Shaping a nanobody against a cysteine methyltransferase

The surface this nanobody covers belongs to a cysteine methyltransferase from Gammaproteobacteria, and the sequence shown may be one domain of that protein. The site takes in a helix near the start of the target chain, part of another helix and several neighbouring loops.

Target sequence: MEPTKDQKIWQVVLLIPAGKVASYGQVADMAGLGRQARYIGRALGKLPPGHSVPWYRVLRSNGQIAFPEGSPTFLKQKELLEQEGVEVISGKVQMRQFRWQP

Starting nanobody: EVQLLESGGGEVQPGGSLRLSCAASGFTVSSSLMSWYRQAPGKQREWVSIIALMGYTKYAESVKGRFTISRDNAKNTLYLQMSSLRAEDTAVYYCARLNLETLKIGSDEGHYWGQGTLVTVKP

Modelled complex:
Amino acid sequence: MEPTKDQKIWQVVLLIPAGKVASYGQVADMAGLGRQARYIGRALGKLPPGHSVPWYRVLRSNGQIAFPEGSPTFLKQKELLEQEGVEVISGKVQMRQFRWQP
Amino acid sequence: EVQLLESGGGEVQPGGSLRLSCAASGFTVSSSLMSWYRQAPGKQREWVSIIALMGYTKYAESVKGRFTISRDNAKNTLYLQMSSLRAEDTAVYYCARLNLETLKIGSDEGHYWGQGTLVTVKP
């Protein structure tokens, strides 16, 4: 049985190491979806409770957290990244330093 | 009728090497999230390594640089090449197809498991 697009995306994100990040476009490419990065956010929104998928390690290509600054989800993502040693300054991560290069 | 059949375990001296195999039937290894786990006597089962359908791999810190997960899609078989073996690597090693519905590593509700193969590293 072929995995769904969601499952392909989830598998890629599951592999991002602690302390590293990936862009939505990078995840889409690695999942075999080409440049269709818009599906990544929807797929991550469908994660089942209790999952091990580190959704918070996924950022815009410029390193920006994609949620509105100050929102509950923004603050949670920032906190989780900082717990792993990923510095977040003005809502951005330095992708040159932290981007996952598998 | 998913089946996972591990083989290749045995006794080995410290510093030695073994290759574990996991023959799969009832599903396609190349389309699955496949993993090795191990359980030492008296300990909880722990995750060792994972290979995803695109060939990306990840390893537990305790085995990085010593173990290599791979697969042979033509034979529908998963492998774990173990080298530089240590006494703490003694365990029953399990092949698993991870459940994509739960997405939990380490605990494992709904995963498919083999029966395991024993690896003993002599003191």

Residues are numbered sequentially along each chain, not by an antibody scheme, and CDR1, CDR2 and CDR3 are the binder's recognition loops. Each mutant is made from and compared with the reference, the best design so far. However believable they seem, all structures and binding effects here are computed, not measured.

In the starting binder, Leu33 of CDR1 rests against target Gln11, and Lys104 of CDR3 against target Gly50. What do p.Leu33Glu and p.Lys104Asn do together?

Result: The mutant comes out behind in the prediction, and the starting design remains the reference. No reliable bound arrangement emerges. Placing a charge where leucine meets the helix may be costly, but this pair alone cannot separate the substitutions.

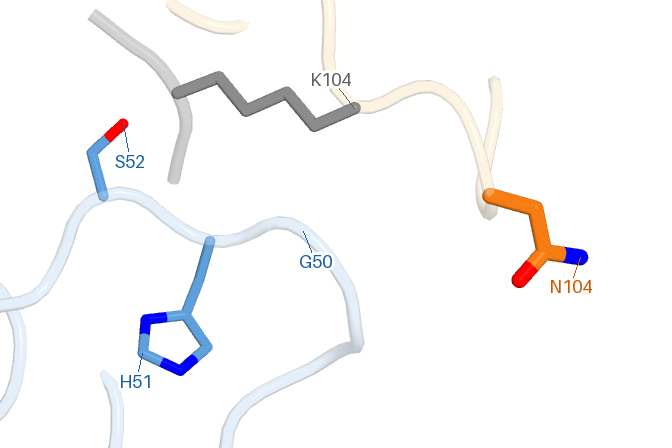
Binder p.Lys104Asn near target Gly50, His51 and Ser52, with the old side chain gray, the new one orange and target residues blue. Throughout, dashed lines are the polar contacts of just the one model drawn; the text follows the consensus of the predictions, so the two can differ.

In CDR3, binder Leu103 nestles against target Trp10, Pro48 and Val53, and its backbone hydrogen-bonds to that of Ser52. Its neighbour Lys104 touches target Gly50. What happens with p.Leu103Tyr plus p.Lys104His?

Result: The modelled interaction gets weaker, and neither substitution is kept. The binder's placement is too uncertain to read contacts from. Tyrosine may fit poorly in leucine's space, though histidine could share the blame.

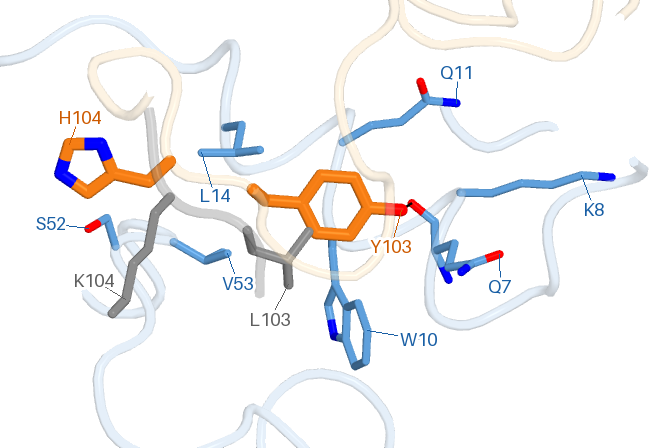
Binder p.Leu103Tyr and p.Lys104His, with target residues including Trp10, Gln11, Ser52 and Val53.

Binder Ser31, in CDR1, only grazes target Met1, Glu2 and Pro3. How does p.Ser31Asn fare?

Result: The predicted effect is positive, and this mutant becomes the reference. Asn31 hydrogen-bonds to target Glu2 and lies against Pro3. Its longer amide side chain probably spans a gap that serine cannot.

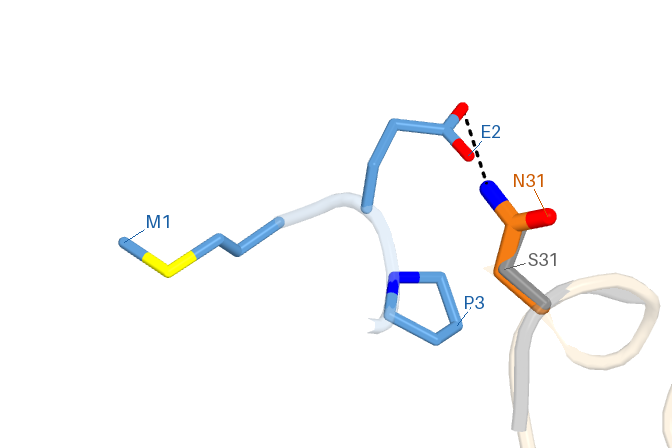
Binder p.Ser31Asn beside target Met1, Glu2 and Pro3.

Binder Lys104 lies along Gly50 in a target loop. What does p.Lys104Asn do by itself?

Result: Predicted binding is essentially unchanged, so the reference keeps lysine. Asn104 hydrogen-bonds to the backbone of target Gly50, apparently an even trade for lysine's packing. This points to p.Leu33Glu as the likelier cause of the first mutant's setback.

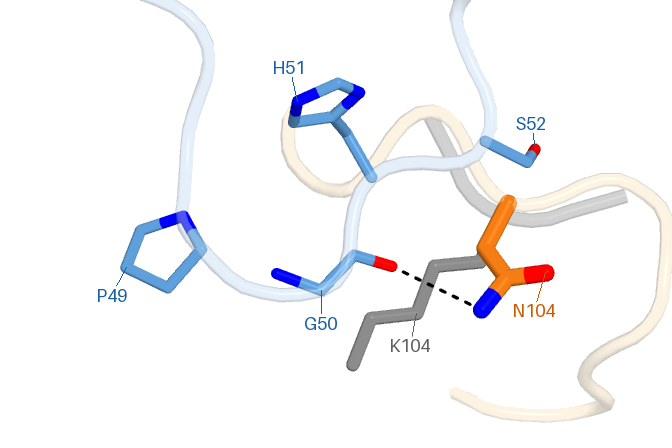
Binder p.Lys104Asn with target Pro49, Gly50, His51 and Ser52.

The side chain of binder Leu103 sits among target Trp10, Pro48 and Val53. What follows from p.Leu103Gln, which offers similar size with a polar tip?

Result: The substitution is predicted to diminish binding sharply and is dropped. No dependable complex is obtained. An amide among these nonpolar groups would probably give up its water without finding hydrogen-bond partners in return.

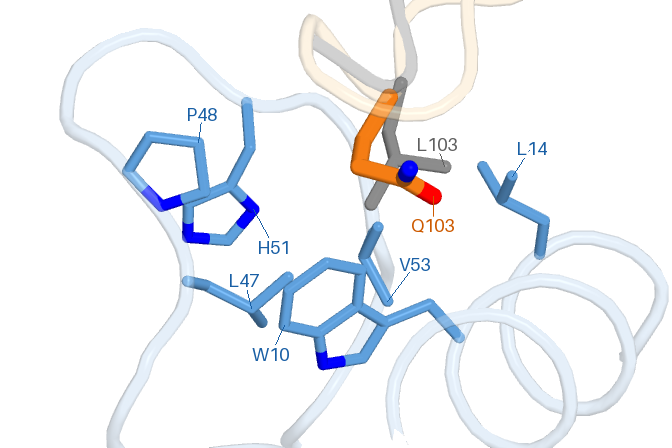
Binder p.Leu103Gln, with target residues including Trp10, Leu14, Pro48 and Val53.

Binder Leu100, also in CDR3, leans on Gln7 of the target helix. How does the complex respond to p.Leu100Lys?

Result: The modelled interaction gets much weaker, and leucine stays. With no trustworthy placement of the binder, the cause is uncertain. Although target Gln7 is polar, the space beside it may be too enclosed for a charged group.

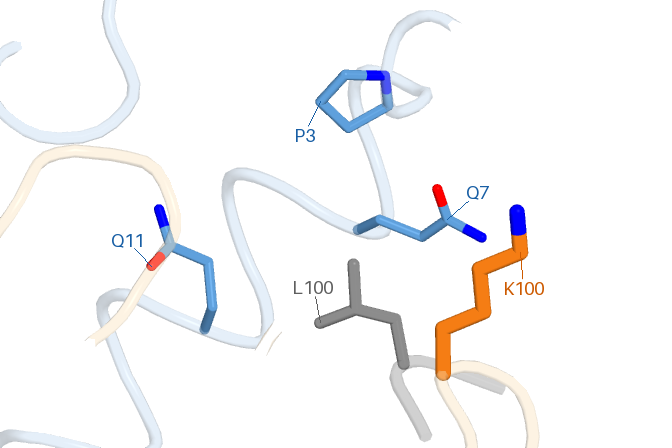
Binder p.Leu100Lys near target Pro3, Gln7 and Gln11.

At binder Leu103, the partner of target Trp10, Pro48 and Val53, p.Leu103Ser brings in a small hydroxyl side chain. What is its effect?

Result: The predicted effect is negative, and the reference stands. The new contacts cannot be assigned with confidence. Serine is presumably too short and too polar to cover this hydrophobic patch.

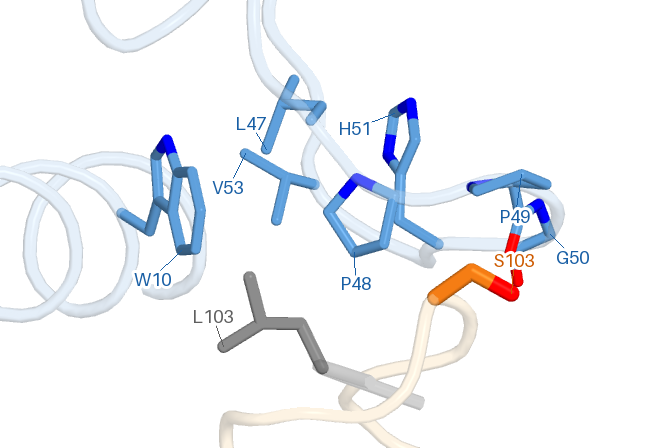
Binder p.Leu103Ser, with target residues including Trp10, Leu47, Pro48 and Val53.

In CDR2, the methyl group of binder Ala52 touches target Leu15. What comes of p.Ala52Asn?

Result: This mutant comes out far ahead in the prediction and takes over as the reference. Asn52 hydrogen-bonds to both the backbone and the side chain of target Gln11 while fitting against Gln11 and Leu15. Elsewhere, binder Leu33 gains contact with target Leu14, and binder Ile105 settles against target Ser52. A compact amide with two hydrogen bonds plausibly anchors CDR2 to the helix.

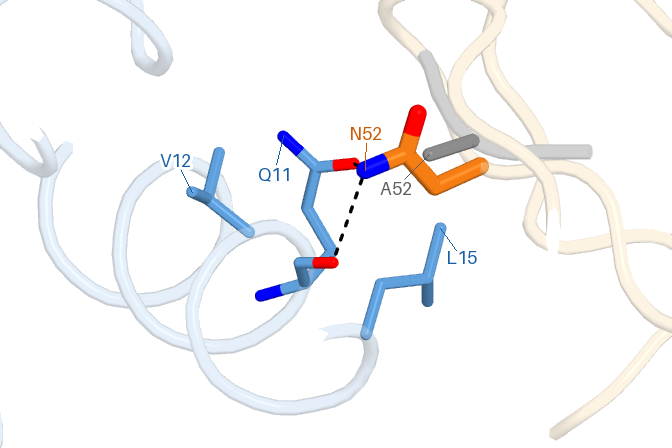
Binder p.Ala52Asn beside target Gln11, Val12 and Leu15.

Binder Gly106, in CDR3, has no lasting contact with the target. What does p.Gly106Tyr change?

Result: It is predicted to diminish binding, so the reference retains glycine. Tyr106 merely brushes target Ser52. In this setting the loop may lose glycine's flexibility while gaining little from the ring.

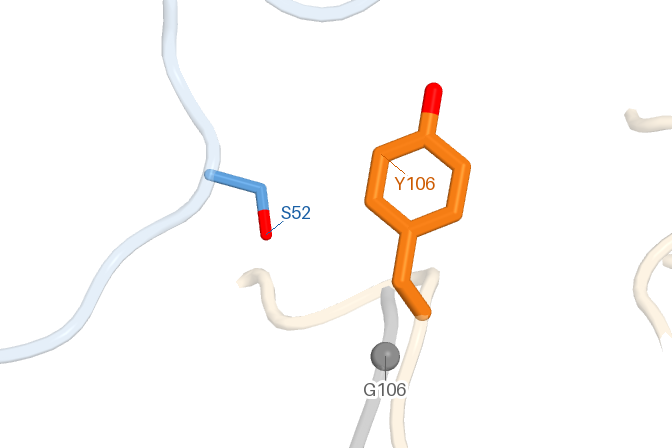
Binder p.Gly106Tyr near target Ser52.

Binder Asn52 makes two hydrogen bonds to target Gln11 and touches Leu15. How does p.Asn52His compare?

Result: The predicted effect is strongly negative, and asparagine is retained. The binder finds no well-defined position. Histidine can form hydrogen bonds, but its larger ring probably cannot reproduce the amide's geometry.

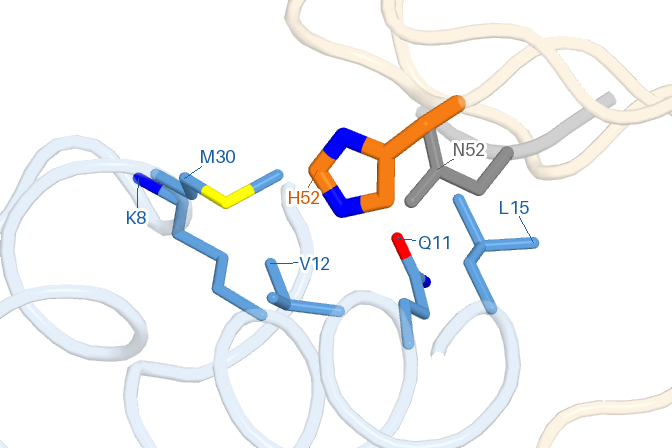
Binder p.Asn52His with target Lys8, Gln11, Val12, Leu15 and Met30.

While binder Asn52 engages target Gln11 and Leu15, Tyr56 in the same binder loop rests on target Met30 and Pro102. What do p.Asn52Tyr and p.Tyr56Val do as a pair?

Result: The pair comes out far behind in the prediction and is discarded, with no credible complex to inspect. Tyr52 may crowd the helix, and Val56 may fall short of its partners, but their shares cannot be separated.

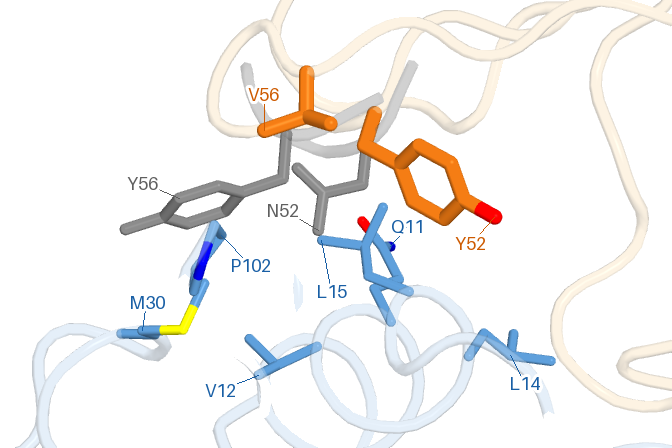
Binder p.Asn52Tyr and p.Tyr56Val, with target residues including Gln11, Leu15, Met30 and Pro102.

Binder Leu33 now sits against target Leu14. What happens when p.Leu33Phe puts an aromatic ring there?

Result: The modelled interaction stays about level, and the reference is unchanged. Phe33 spreads over target Gln11, Leu14 and Leu15, and binder Leu103 picks up contact with target Pro48. However, binder Asn52 and Lys58 lose their hydrogen bonds to the target backbone, with Lys58 also leaving the vicinity of target Arg57. The gains and losses seem to cancel.

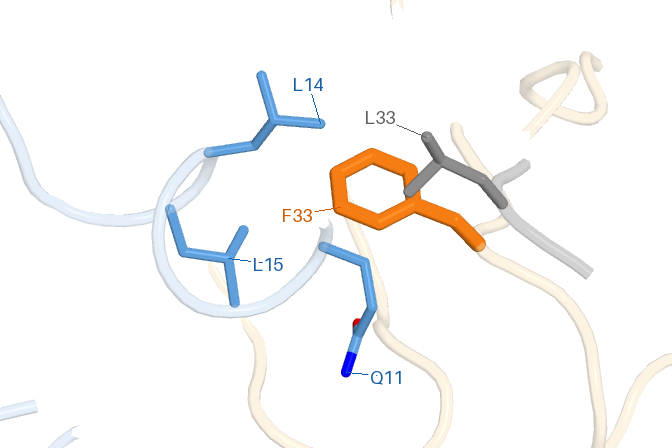
Binder p.Leu33Phe beside target Gln11, Leu14 and Leu15.

Binder Met54, in CDR2, makes only glancing contact with target Gln11 and Met30. How does p.Met54Gln turn out?

Result: It is predicted to boost binding and joins the reference. Gln54 hydrogen-bonds to target Gln11 and lies against Met30. Binder Tyr56 also reaches target Trp100, and binder Leu100 reaches target Pro3 and Gln11. An amide of roughly methionine's length likely makes a better partner for the polar Gln11.

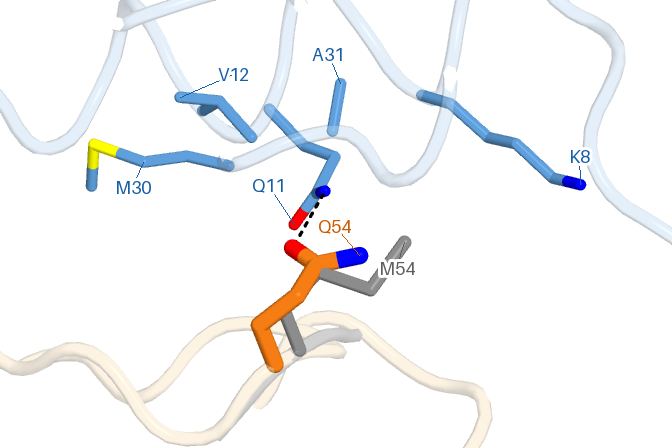
Binder p.Met54Gln with target Lys8, Gln11, Val12, Met30 and Ala31.

Next door, binder Leu53 presses on target Pro3 and Gln11, and its backbone hydrogen-bonds to Gln11. What does the switch of isomers in p.Leu53Ile do?

Result: The modelled interaction gets weaker, so leucine remains. Ile53 keeps those contacts and adds target Lys8, while binder Leu33 gains target Gln11. But binder Asn52 and Gln54 each lose a hydrogen bond to Gln11, and Gln54 leaves target Met30. Branching closer to the backbone may nudge both neighbours out of line.

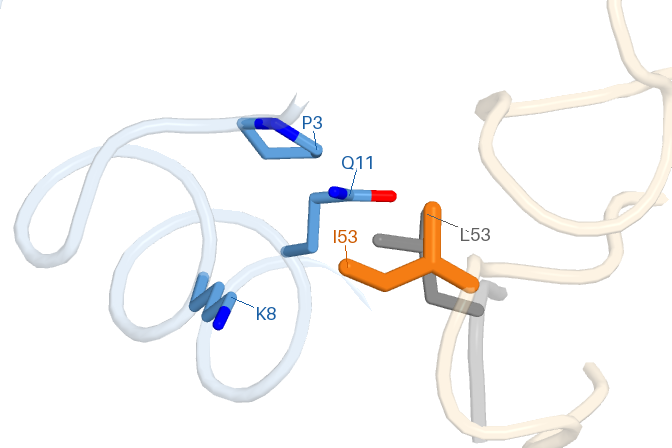
Binder p.Leu53Ile near target Pro3, Lys8 and Gln11.

In CDR3, binder Ile105 touches target Leu14 and Ser52 and hydrogen-bonds through its backbone to Ser52, whereas binder Gly106 has no stable partner. What results from p.Ile105Leu with p.Gly106Tyr?

Result: The double mutant comes out ahead in the prediction, and both substitutions enter the reference. Leu105 keeps only the backbone hydrogen bond, and Tyr106 now rests on target Ser52. Binder Leu33 gains target Gln11, although binder Gln54 loses target Met30 and binder Leu103 loses one backbone hydrogen bond to target Ser52. Since p.Gly106Tyr alone is unfavorable in an earlier reference, Leu105 may help the ring settle, but no mutant tests p.Ile105Leu separately.

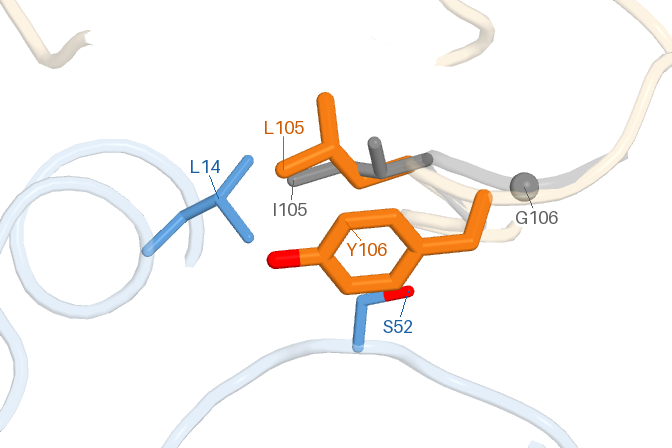
Binder p.Ile105Leu and p.Gly106Tyr beside target Leu14 and Ser52.

Binder Leu103 still lies against target Trp10 and Val53, with its backbone bonded to the backbone of Ser52. What is the effect of p.Leu103Arg?

Result: The substitution is predicted to diminish binding greatly and is set aside. The bound arrangement is unresolved. A long, charged side chain probably suits this nonpolar patch poorly, in keeping with the other replacements here.

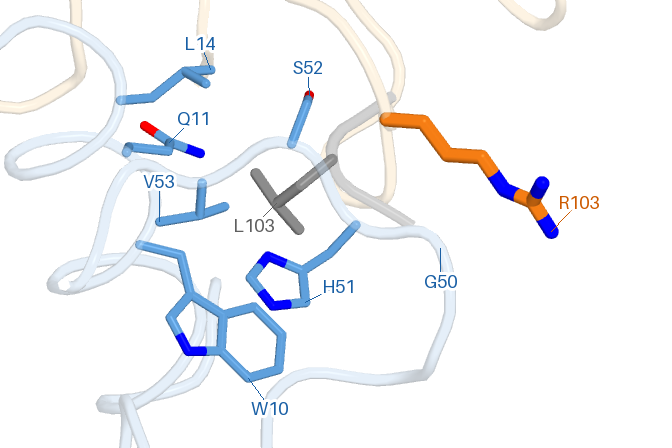
Binder p.Leu103Arg, with target residues including Trp10, Leu14, Ser52 and Val53.

Binder Lys58, in CDR2, hydrogen-bonds to the backbone of target Leu14, touches Leu15 and lies near the similarly charged Arg57. Where does p.Lys58Leu leave the design?

Result: The predicted effect is about neutral, and the reference keeps lysine. Leu58 contacts target Leu15 and Pro17. Binder Asn31 regains target Pro3, while binder Tyr56 loses a contact with target Leu15. New packing and relief from charge repulsion may just offset the missing hydrogen bond.

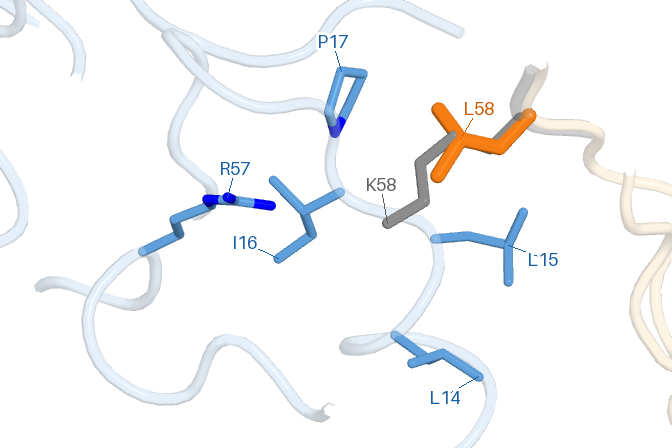
Binder p.Lys58Leu with target Leu14, Leu15, Ile16, Pro17 and Arg57.

Binder Asn52 continues to touch target Leu15 and to hydrogen-bond twice to Gln11. With its surroundings changed, what does p.Asn52Ala, a return to the starting residue, do?

Result: The modelled interaction gets far weaker, and Asn52 stays. Ala52 scarcely reaches target Leu15, and the binder shifts. Its Thr28 and Asn31 gain hydrogen bonds to target Glu2, but its Leu33 loses target Leu14, and its Leu53 loses both target Pro3 and the hydrogen bond to Gln11. This supports the idea that Asn52 positions the surrounding interface.

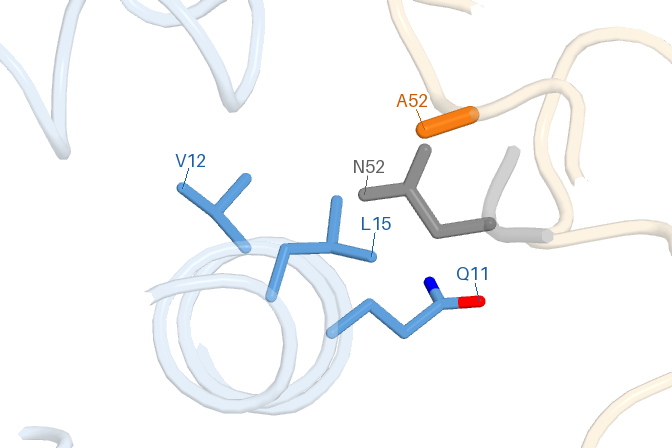
Binder p.Asn52Ala beside target Gln11, Val12 and Leu15.

Binder Tyr56 lies among target Leu15, Met30, Trp100 and Pro102. How does the larger ring of p.Tyr56Trp fare?

Result: The mutant comes out behind in the prediction, so tyrosine is kept. Trp56 contacts only target Met30 and Pro102. Binder Leu105 gains target Leu14, but binder Asn52 loses its hydrogen bond to the backbone of target Gln11. The bulkier ring seems to fit less well and to disturb the rest of CDR2.

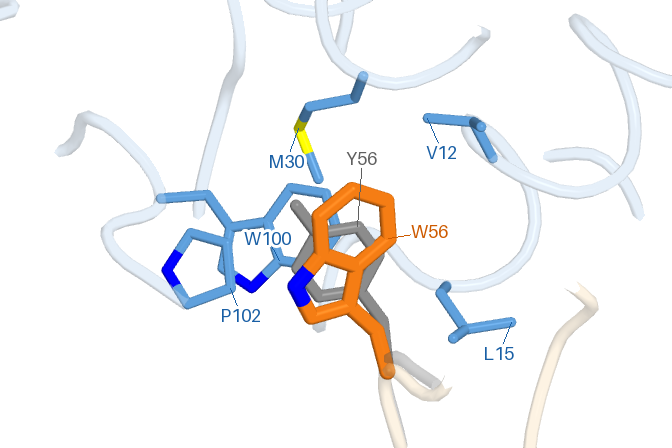
Binder p.Tyr56Trp with target Val12, Leu15, Met30, Trp100 and Pro102.

The best design overall carries p.Ser31Asn, p.Ala52Asn, p.Met54Gln, p.Ile105Leu and p.Gly106Tyr. It comes out far ahead of the starting nanobody in the prediction, and its interface is modelled with confidence.

Final nanobody: EVQLLESGGGEVQPGGSLRLSCAASGFTVSNSLMSWYRQAPGKQREWVSIINLQGYTKYAESVKGRFTISRDNAKNTLYLQMSSLRAEDTAVYYCARLNLETLKLYSDEGHYWGQGTLVTVKP

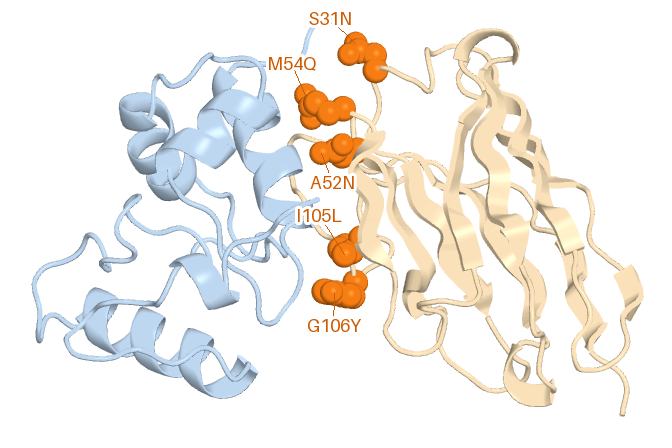
The whole final complex, with the target pale blue, the binder pale orange and the side chains that differ from the start as orange spheres.

Against this target, the predictions favor a binder that surrounds target Gln11 with hydrogen bonds and covers the nearby nonpolar surface. In CDR2, that means a compact amide at Asn52, a longer one at Gln54 and leucine rather than isoleucine between them. Binder Tyr56 supplies a ring of suitable size for target Leu15, Met30, Trp100 and Pro102.

In CDR3, the predictions favor Leu100 against the target helix, Leu103 against target Trp10 and Val53, and Leu105 with Tyr106 as a pair beside target Ser52. Asn31 in CDR1 is favorable when introduced, though it is not among the final design's steady contacts. There is some freedom at binder positions 33, 58 and 104, where phenylalanine, leucine and asparagine, respectively, leave predicted binding about the same. The choices the predictions discourage are polar or charged side chains at binder position 103, lysine at 100, alanine or a ring at 52, tryptophan at 56, tyrosine at 106 on its own and, probably, a negative charge at 33.